# Designing a binder for a proline-lined patch on a Vibrio cholerae metal-binding domain

The target is a heavy metal-associated domain-containing protein from Vibrio cholerae, possibly a single domain of it. Proteins of this family typically carry metal ions. The patch considered here poses a particular problem: much of it is proline, small side chains and loop, with few charged groups to pair with. A binder has to cover nonpolar surface closely and find its hydrogen bonds largely on exposed backbone.

Target sequence: RADITFTNTPHPIVAVSSIESSGYKVPEEITELAIEEMTCASCVGRVEKALAQVPGVLEATVNLATERARVRHLSGVVSITDLEVAV

The binder is a 93-residue minibinder, and residues are counted along each chain as shown.

Starting design: HNPKKEREIKEAEEQIIIMILRFAVFAWTRLKKIKSKKIRRMLENEANNFIASSIKQLKQAKKKGTKKALEKTYKLLSKASEKLQKRIAKAAQ

Predicted structure:
């Protein structure tokens, strides 16, 4: 079993779930990025994965035709610089 | 019915929520850098406890229904957050 170590490191998603189950809405924002050299469908998956791995990102969608990524994230937690560096 | 006061209370609640989430992101990115398994587990437990306690205190402050109660809660939680963040950062060096 390659991943038998159990970690209890706090995930931002767990914190979000706890806050929402307590009856609050978590502040969210949508940020758009222009993605350079978006030429193929396999690049879409890579960029989406890279953006989704940024702590505080909830959802990332890349549109190949427009060469833009649409990122839904926690307000005040994720900056556009954080997203640009990840790509 | 006072829409301005309701908005101020909602904004004060959101400030607490954002602070909790910023702490969670900070802890998530730093705790895994701690080499000592014993120290990492201790600080992970304290971080999880801080998040849970902070949500509980937000609920208690909301029951009072005043901006003053929420601001007091924010100040207390920010101080506790800062202290714990410093301990985590030192351990992660």
């Amino acid at each position: 079993r390659a991943d038998i170590t159990f970690t209890n490191t706090p995930h931002p998603i767990v914190a979000v779930s706890s806050i929402e189950s307590s009856g609050y809405k978590v502040p969210e924002e949508i940020t758009e990025l222009a993605i350079e050299e978006m030429t193929c469908a396999s690049c879409v998956g890579r960029v989406e994965k890279a953006l989704a791995q940024v702590p505080g990102v909830l959802e990332a969608t890349v549109n190949l035709a427009t060469e833009r990524a649409r990122v839904r994230h926690l307000s005040g937690v994720v900056s556009i610089t954080d997203l640009e560096v990840a790509v | 019915h006072n829409p301005k006061k309701e908005r101020e209370i909602k904004e004060a609640e959101e400030q607490i929520i954002i602070m909790i989430l910023r702490f969670a992101v900070f802890a998530w990115t730093r705790l895994k850098k701690i080499k000592s398994k014993k120290i990492r587990r201790m600080l992970e437990n304290e971080a999880n406890n801080f998040i849970a306690s902070s949500i509980k205190q937000l609920k208690q402050a909301k029951k009072k229904g005043t901006k003053k109660a929420l601001e007091k809660t924010y100040k207390l939680l920010s101080k506790a957050s800062e202290k714990l963040q410093k301990r985590i950062a030192k351990a992660a060096q």

Two binder helices make the contacts. On helix 1, Leu21 sits against target residues Ala15, Val16, Ile19 and Leu74, while Trp28 covers Thr9, His11, Pro12 and Pro55. The Arg22 side chain hydrogen-bonds to the backbone of Gly76. On helix 2, Glu44 hydrogen-bonds to Thr9, the Asn48 side chain does so to the backbone of Asn8, and Leu58 rests on Tyr24.

Both the structures and the verdicts on binding here come from computation; nothing was measured. Each candidate is compared with the working design, which is replaced only when a candidate is predicted to be better.

## Helix 1 beside Tyr24 and Gly76

The first candidate changes Ile17, on helix 1, to methionine: I17M. In silico it is level with the working design, which stays as it was. Ile17 touches Ile19 and Tyr24 of the target. Met17 keeps both and also reaches Lys25, Val26 and Pro27. Those added contacts bring no predicted gain, perhaps because one flexible nonpolar side chain is simply standing in for a more rigid one.

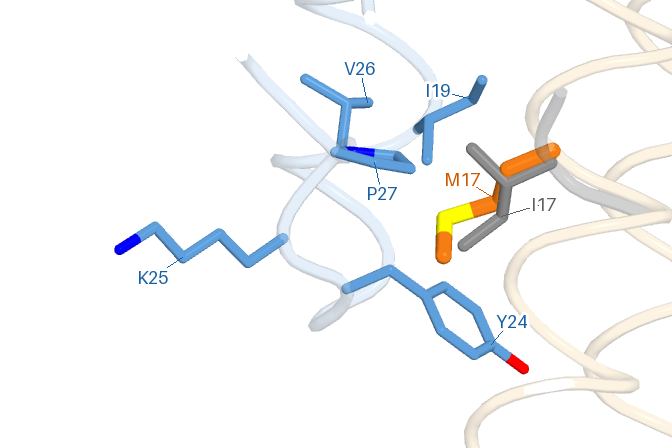
Close-up of I17M, with the old side chain in gray, the new one in orange, and target residues Ile19, Tyr24, Lys25, Val26 and Pro27 in blue. The close-ups each come from a single predicted structure, whose polar contacts are dashed; a bond that most other predictions lack is treated as absent in the text.

The next candidate makes two changes on helix 1, I18T/T29I. It outperforms the working design in silico and replaces it. Ile18 touches Pro27 and Gly76, and Thr18 keeps only Gly76. At position 29, both the old threonine and the new isoleucine sit against Pro55. A more nonpolar side chain plausibly suits that proline, but the changes came together, so the predicted gain can't be assigned to either.

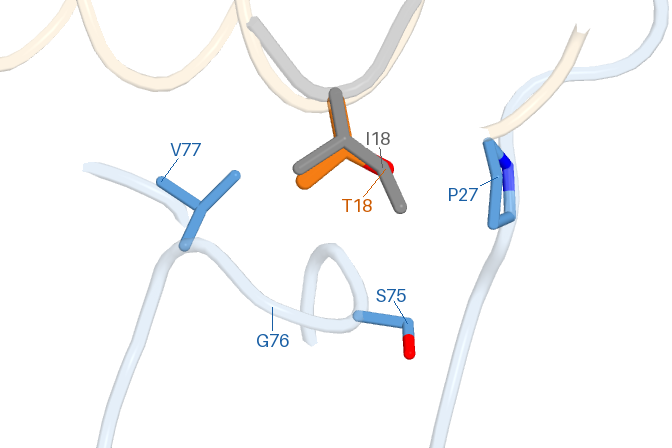
Close-up of I18T, with target residues Pro27, Ser75, Gly76 and Val77.

R22Q swaps the arginine beside the Gly76 loop for glutamine. The predicted interaction is essentially unchanged, and the arginine stays in the working design. Gln22 does what Arg22 does: its side chain hydrogen-bonds to the backbone of Gly76 and lies against Val77. Losing the positive charge seems to matter little while that hydrogen bond remains.

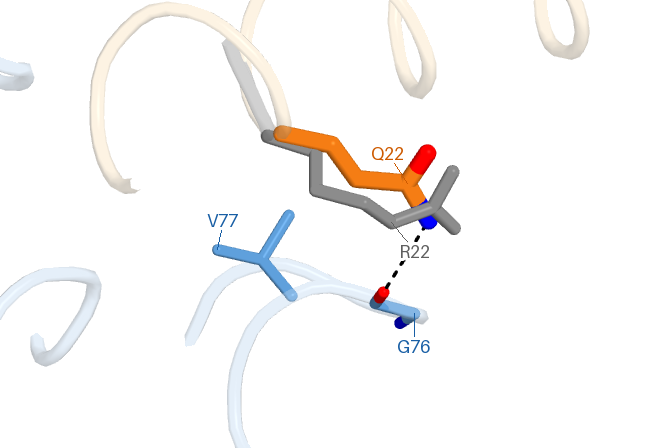
Close-up of R22Q, with target residues Gly76 and Val77.

I17M/R22K returns to the same two positions at once. This candidate is expected to be a weaker binder, and neither change is kept. Met17 again adds Lys25 to the target residues its predecessor touches. Lys22 still lies against Val77 but no longer hydrogen-bonds to Gly76, and the backbone of Leu58 gains a hydrogen bond to Tyr24. The lost Gly76 bond is a reasonable suspect, though the pairing leaves the cause open.

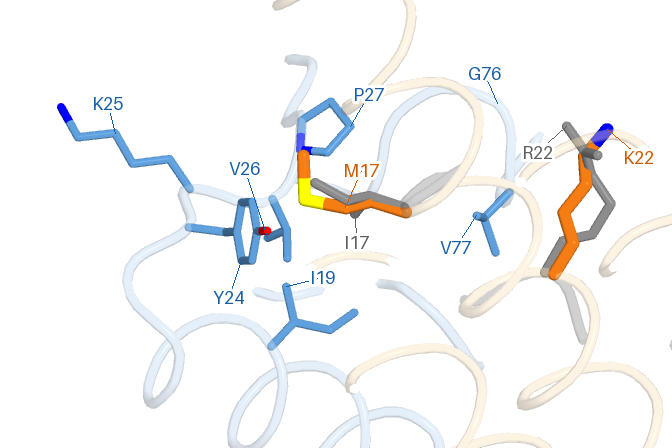
Close-up of I17M/R22K, with target residues Ile19, Tyr24, Lys25, Val26, Pro27, Gly76 and Val77.

## Helix 2 over the Tyr24 ring

L58F alters the helix 2 leucine that rests on Tyr24, making it phenylalanine. The predicted loss is large, and Leu58 stays. The model does not place this candidate reliably against the target, so there are no new contacts to interpret. The larger, flat ring may not fit the space that leucine fills, but that is only an inference.

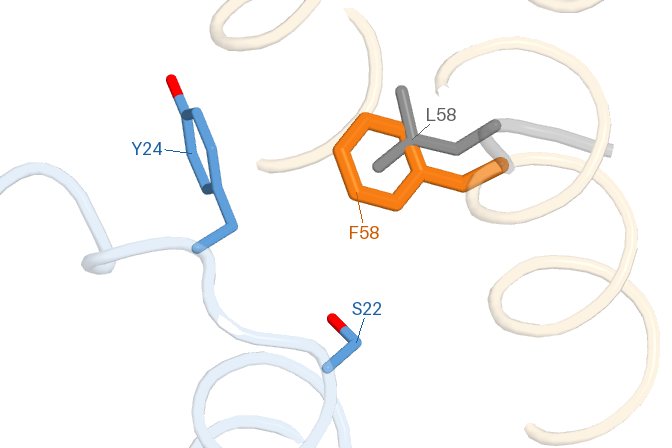
Close-up of L58F, with target residues Ser22 and Tyr24.

One turn further along helix 2, K62A trims a lysine to alanine. The modelled interaction gets stronger, and Ala62 joins the working design. Lys62 lies against Tyr24, whereas Ala62 only grazes it, so the prediction improves even as contact shrinks. One possible reason is that a long, charged side chain gains little from resting beside this ring.

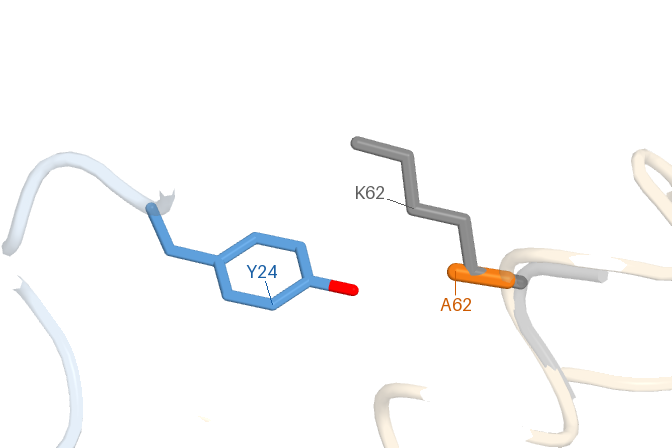
Close-up of K62A, with target residue Tyr24.

## The proline-facing stretch of helix 1

A24N/L58V combines a change on helix 1 with one on helix 2. It underperforms badly in silico, and the working design is left alone. Ala24 lightly touches Pro10, Pro12 and Ala15, and Leu58 covers Tyr24. With both replaced, the model gives no dependable placement for either new side chain. Polar asparagine looks ill-suited to such nonpolar neighbors, and valine is smaller than leucine, but this candidate can't separate the two effects.

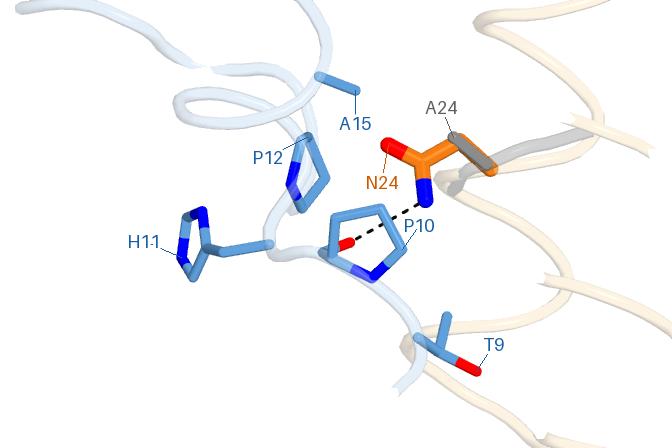
Close-up of A24N from the paired candidate, with target residues Thr9, Pro10, His11, Pro12 and Ala15.

A27P puts a proline into helix 1, where an alanine had lightly touched Pro10. The candidate is predicted to be a far weaker binder, and Ala27 remains. Here too the modelled placement is not dependable. Proline is a poor fit for the middle of a helix, so the damage may be to the binder's own shape more than to a single contact.

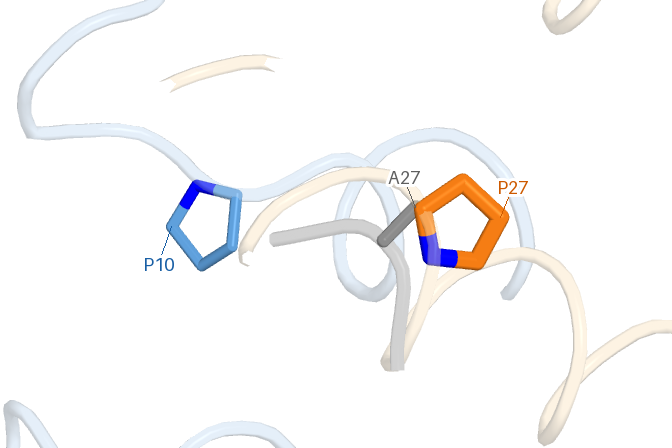
Close-up of A27P, with target residue Pro10.

K32R exchanges one positively charged residue for another near the end of helix 1. No meaningful difference is predicted, and the lysine is retained. Both side chains make only slight contact with Thr9. With the charge preserved and so little contact at stake, a neutral result is unsurprising.

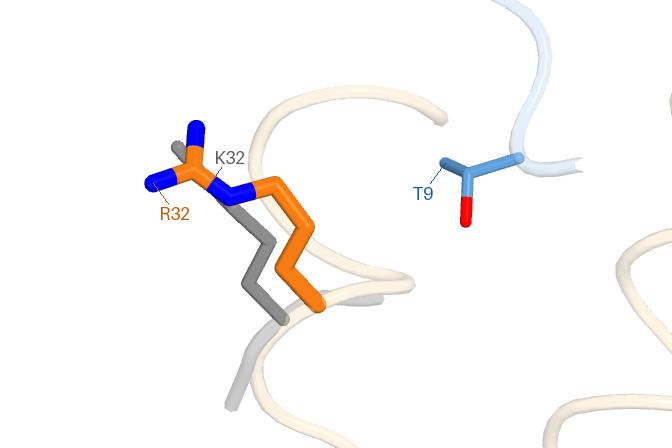
Close-up of K32R, with target residue Thr9.

W28G removes the whole side chain of the tryptophan that faces the prolines. A predicted loss follows, and Trp28 is kept. The tryptophan covers Thr9, Pro10, His11, Pro12 and Pro55, while Gly28 manages only faint contact with Thr9 and Pro10. Ala27 moves onto Pro10, but Leu31 loses Thr9. The likeliest reason is the nonpolar, aromatic surface given up.

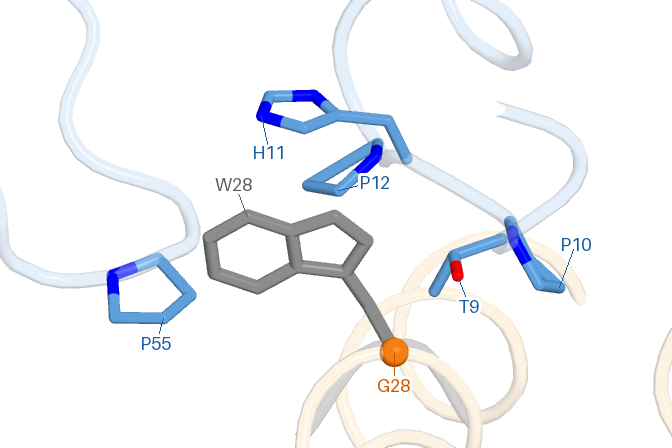
Close-up of W28G, with target residues Thr9, Pro10, His11, Pro12 and Pro55.

## Leu58 and Val24, on either helix

L58H tests histidine at the helix 2 position over Tyr24. The modelled interaction becomes much weaker, and Leu58 holds its place. This time the contact itself survives: His58 still lies against Tyr24, and Ala62 now does too, while Lys59 loses Ser22. Touching the ring is evidently not enough, and histidine's greater polarity may be part of the cost.

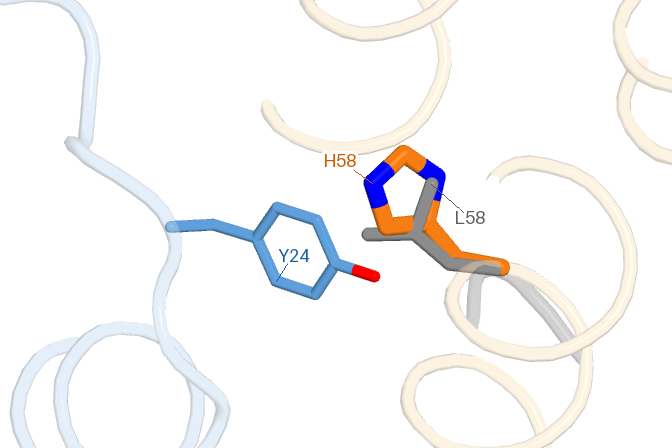
Close-up of L58H, with target residue Tyr24.

A24V enlarges the small helix 1 residue near the prolines. It is expected to be a stronger binder, and Val24 is carried forward. Where Ala24 had only light contact with Pro10, Pro12 and Ala15, Val24 sits firmly against all three. Lys59 gives up Ser22, with no net harm predicted. The extra nonpolar bulk probably fills space that alanine leaves open.

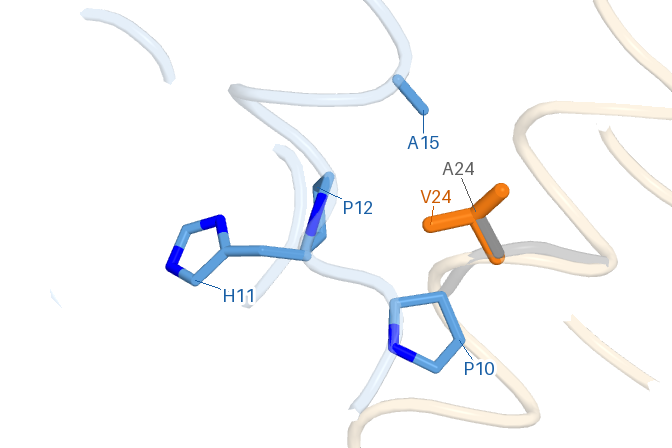
Close-up of A24V, with target residues Pro10, His11, Pro12 and Ala15.

W28Y replaces the helix 1 tryptophan with a smaller aromatic residue. It brings another predicted gain, and Tyr28 enters the working design. Trp28 touches Thr9, His11, Pro12 and Pro55, and Tyr28 holds all of these but Thr9. The contact list alone does not explain an improvement. Tyrosine does keep an aromatic face for the prolines with less bulk, which may suit the site better.

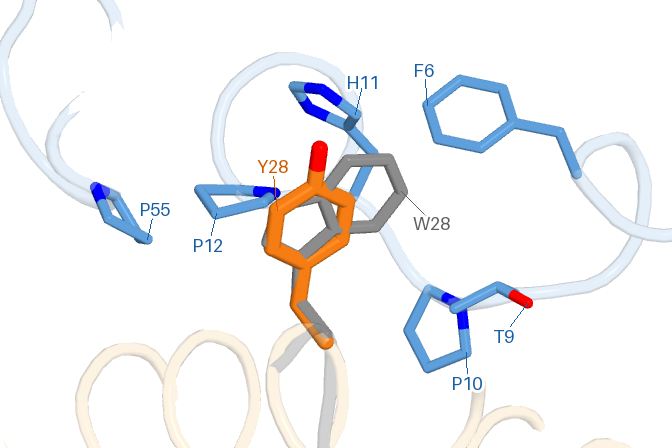
Close-up of W28Y, with target residues Phe6, Thr9, Pro10, His11, Pro12 and Pro55.

V25I adds a single carbon to a helix 1 valine. The candidate underperforms in silico, so Val25 stays. Both side chains touch the same target residues, Pro12, Pro55 and Val77, so the contacts give no reason for the drop. A tight fit with little room for extra bulk is one possibility.

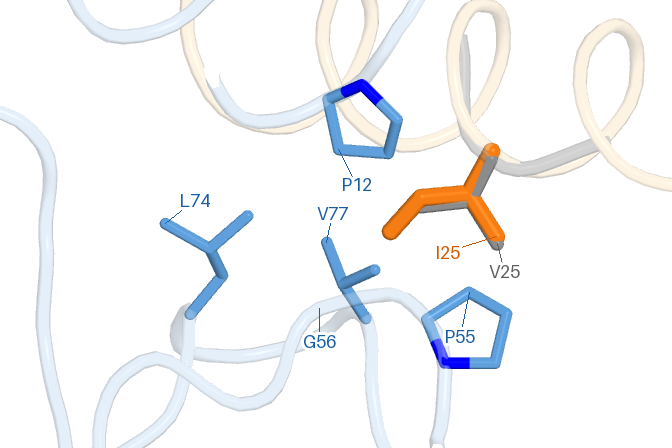
Close-up of V25I, with target residues Pro12, Pro55, Gly56, Leu74 and Val77.

## Leu21 and the target's nonpolar pocket

L21V shortens the helix 1 leucine that meets the target's helical residues. The predicted loss is large, and the leucine is retained. Leu21 touches Ala15, Val16, Ile19, Val26 and Leu74, but Val21 keeps only Leu74. Thr18 also loses its contact with Gly76. The shorter side chain most likely leaves nonpolar surface uncovered.

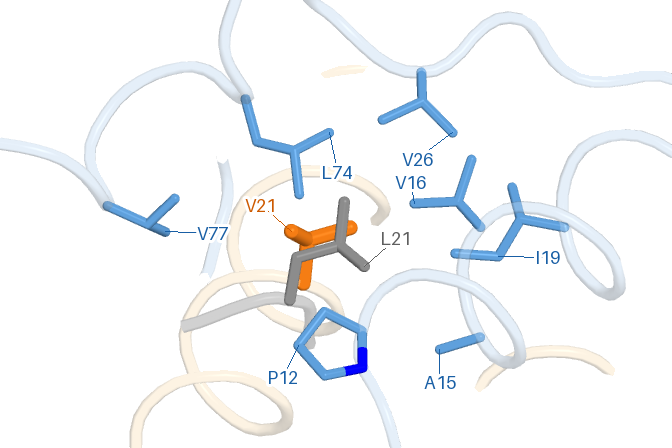
Close-up of L21V, with target residues Pro12, Ala15, Val16, Ile19, Val26, Leu74 and Val77.

## Leu31, Lys59 and the Gly76 loop

L31E/K59L puts a charge on helix 1 and removes one from helix 2. The pair is predicted to bind far more weakly, and neither change is adopted. Leu31 lies against Thr9 and Pro10, while Glu31 swaps this for a hydrogen bond to Thr9. Leu59 keeps Tyr24 and adds Ser22. Elsewhere, Asn48 gains contact with Pro10 and Val24 loses His11. Placing a charge where leucine met Pro10 is a plausible cause, but the two changes are not separated.

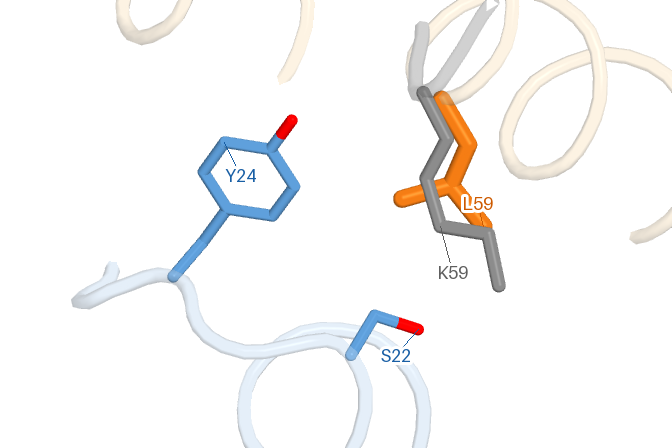
Close-up of K59L from the paired candidate, with target residues Ser22 and Tyr24.

R22Y places an aromatic residue beside the Gly76 loop. The modelled interaction gets weaker, and Arg22 stays. Tyr22 still lies against Val77, but the side-chain hydrogen bond to the Gly76 backbone is gone. That loss is the likely reason, since glutamine, which preserved the bond, was predicted to cost nothing.

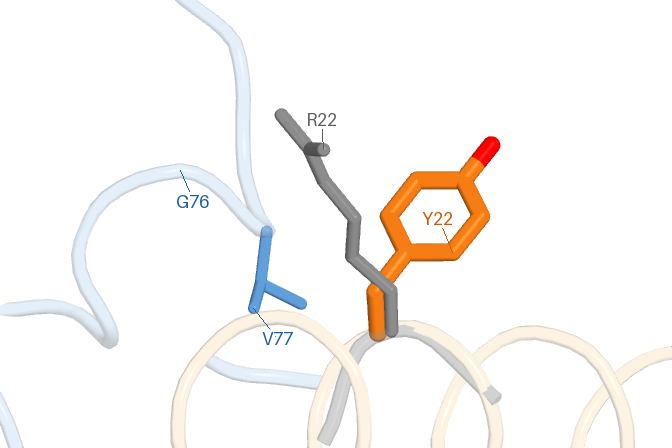
Close-up of R22Y, with target residues Gly76 and Val77.

## The start of helix 2

R41W/A47M introduces two larger nonpolar side chains on helix 2. It is expected to be a weaker binder than the working design, which does not change. Position 41 has no steady contact with the target before or after. Met47 sits more firmly on Pro10 than Ala47 did, and Tyr28 and Asn48 gain contacts with Thr9 and Pro10 respectively. In exchange, Val24 loses Pro10 and His11, and Leu31 loses Pro10. The added bulk may displace helix 1 from the prolines, though the result belongs to the pair.

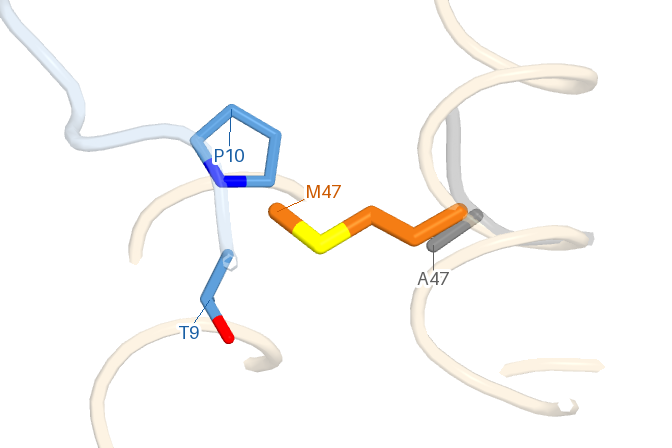
Close-up of A47M from the paired candidate, with target residues Thr9 and Pro10.

## The finished interface

The best design overall carries I18T, A24V, W28Y, T29I and K62A. It is predicted to be a far stronger binder than the starting design, and its interface is modelled with confidence.

Final design: HNPKKEREIKEAEEQIITMILRFVVFAYIRLKKIKSKKIRRMLENEANNFIASSIKQLKQAAKKGTKKALEKTYKLLSKASEKLQKRIAKAAQ

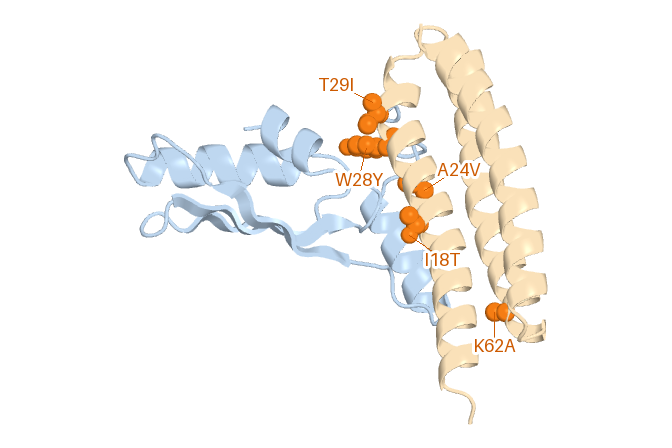
The whole final complex, with the target in pale blue, the binder in pale orange, and the side chains that differ from the start as orange spheres.

## What this target wants from a binder

The predictions favor a helix 1 that is mostly nonpolar and closely sized to the surface. Position 21 wants leucine, which reaches the Ala15, Val16 and Ile19 surface that valine misses. Position 24 favors valine over alanine beside Pro10, Pro12 and Ala15, while position 25 favors valine over the slightly larger isoleucine. Position 28 wants an aromatic side chain against Pro12 and Pro55, with tyrosine ahead of tryptophan and glycine a poor choice. Position 17 accepts isoleucine or methionine. Threonine at 18 and isoleucine at 29 are favored as a pair, with their separate shares unknown.

Position 22 needs a side chain that hydrogen-bonds to the Gly76 backbone. Arginine and glutamine both do so, tyrosine does not, and lysine lost the bond in a weaker pair.

On helix 2, leucine at 58 is the clear preference over Tyr24: phenylalanine and histidine were both predicted to be much worse, and valine failed only alongside another change. Alanine is favored over lysine at 62. Glu44 and Asn48 supply hydrogen bonds to Thr9 and the Asn8 backbone, but neither was varied, so their importance is untested.

Proline inside helix 1 is best avoided. Charge at 31, asparagine at 24 and extra bulk at 47 also look unpromising, though each was seen only in a pair. More contact is not a reliable guide by itself: some changes that added it brought no predicted gain, and trimming Lys62 helped.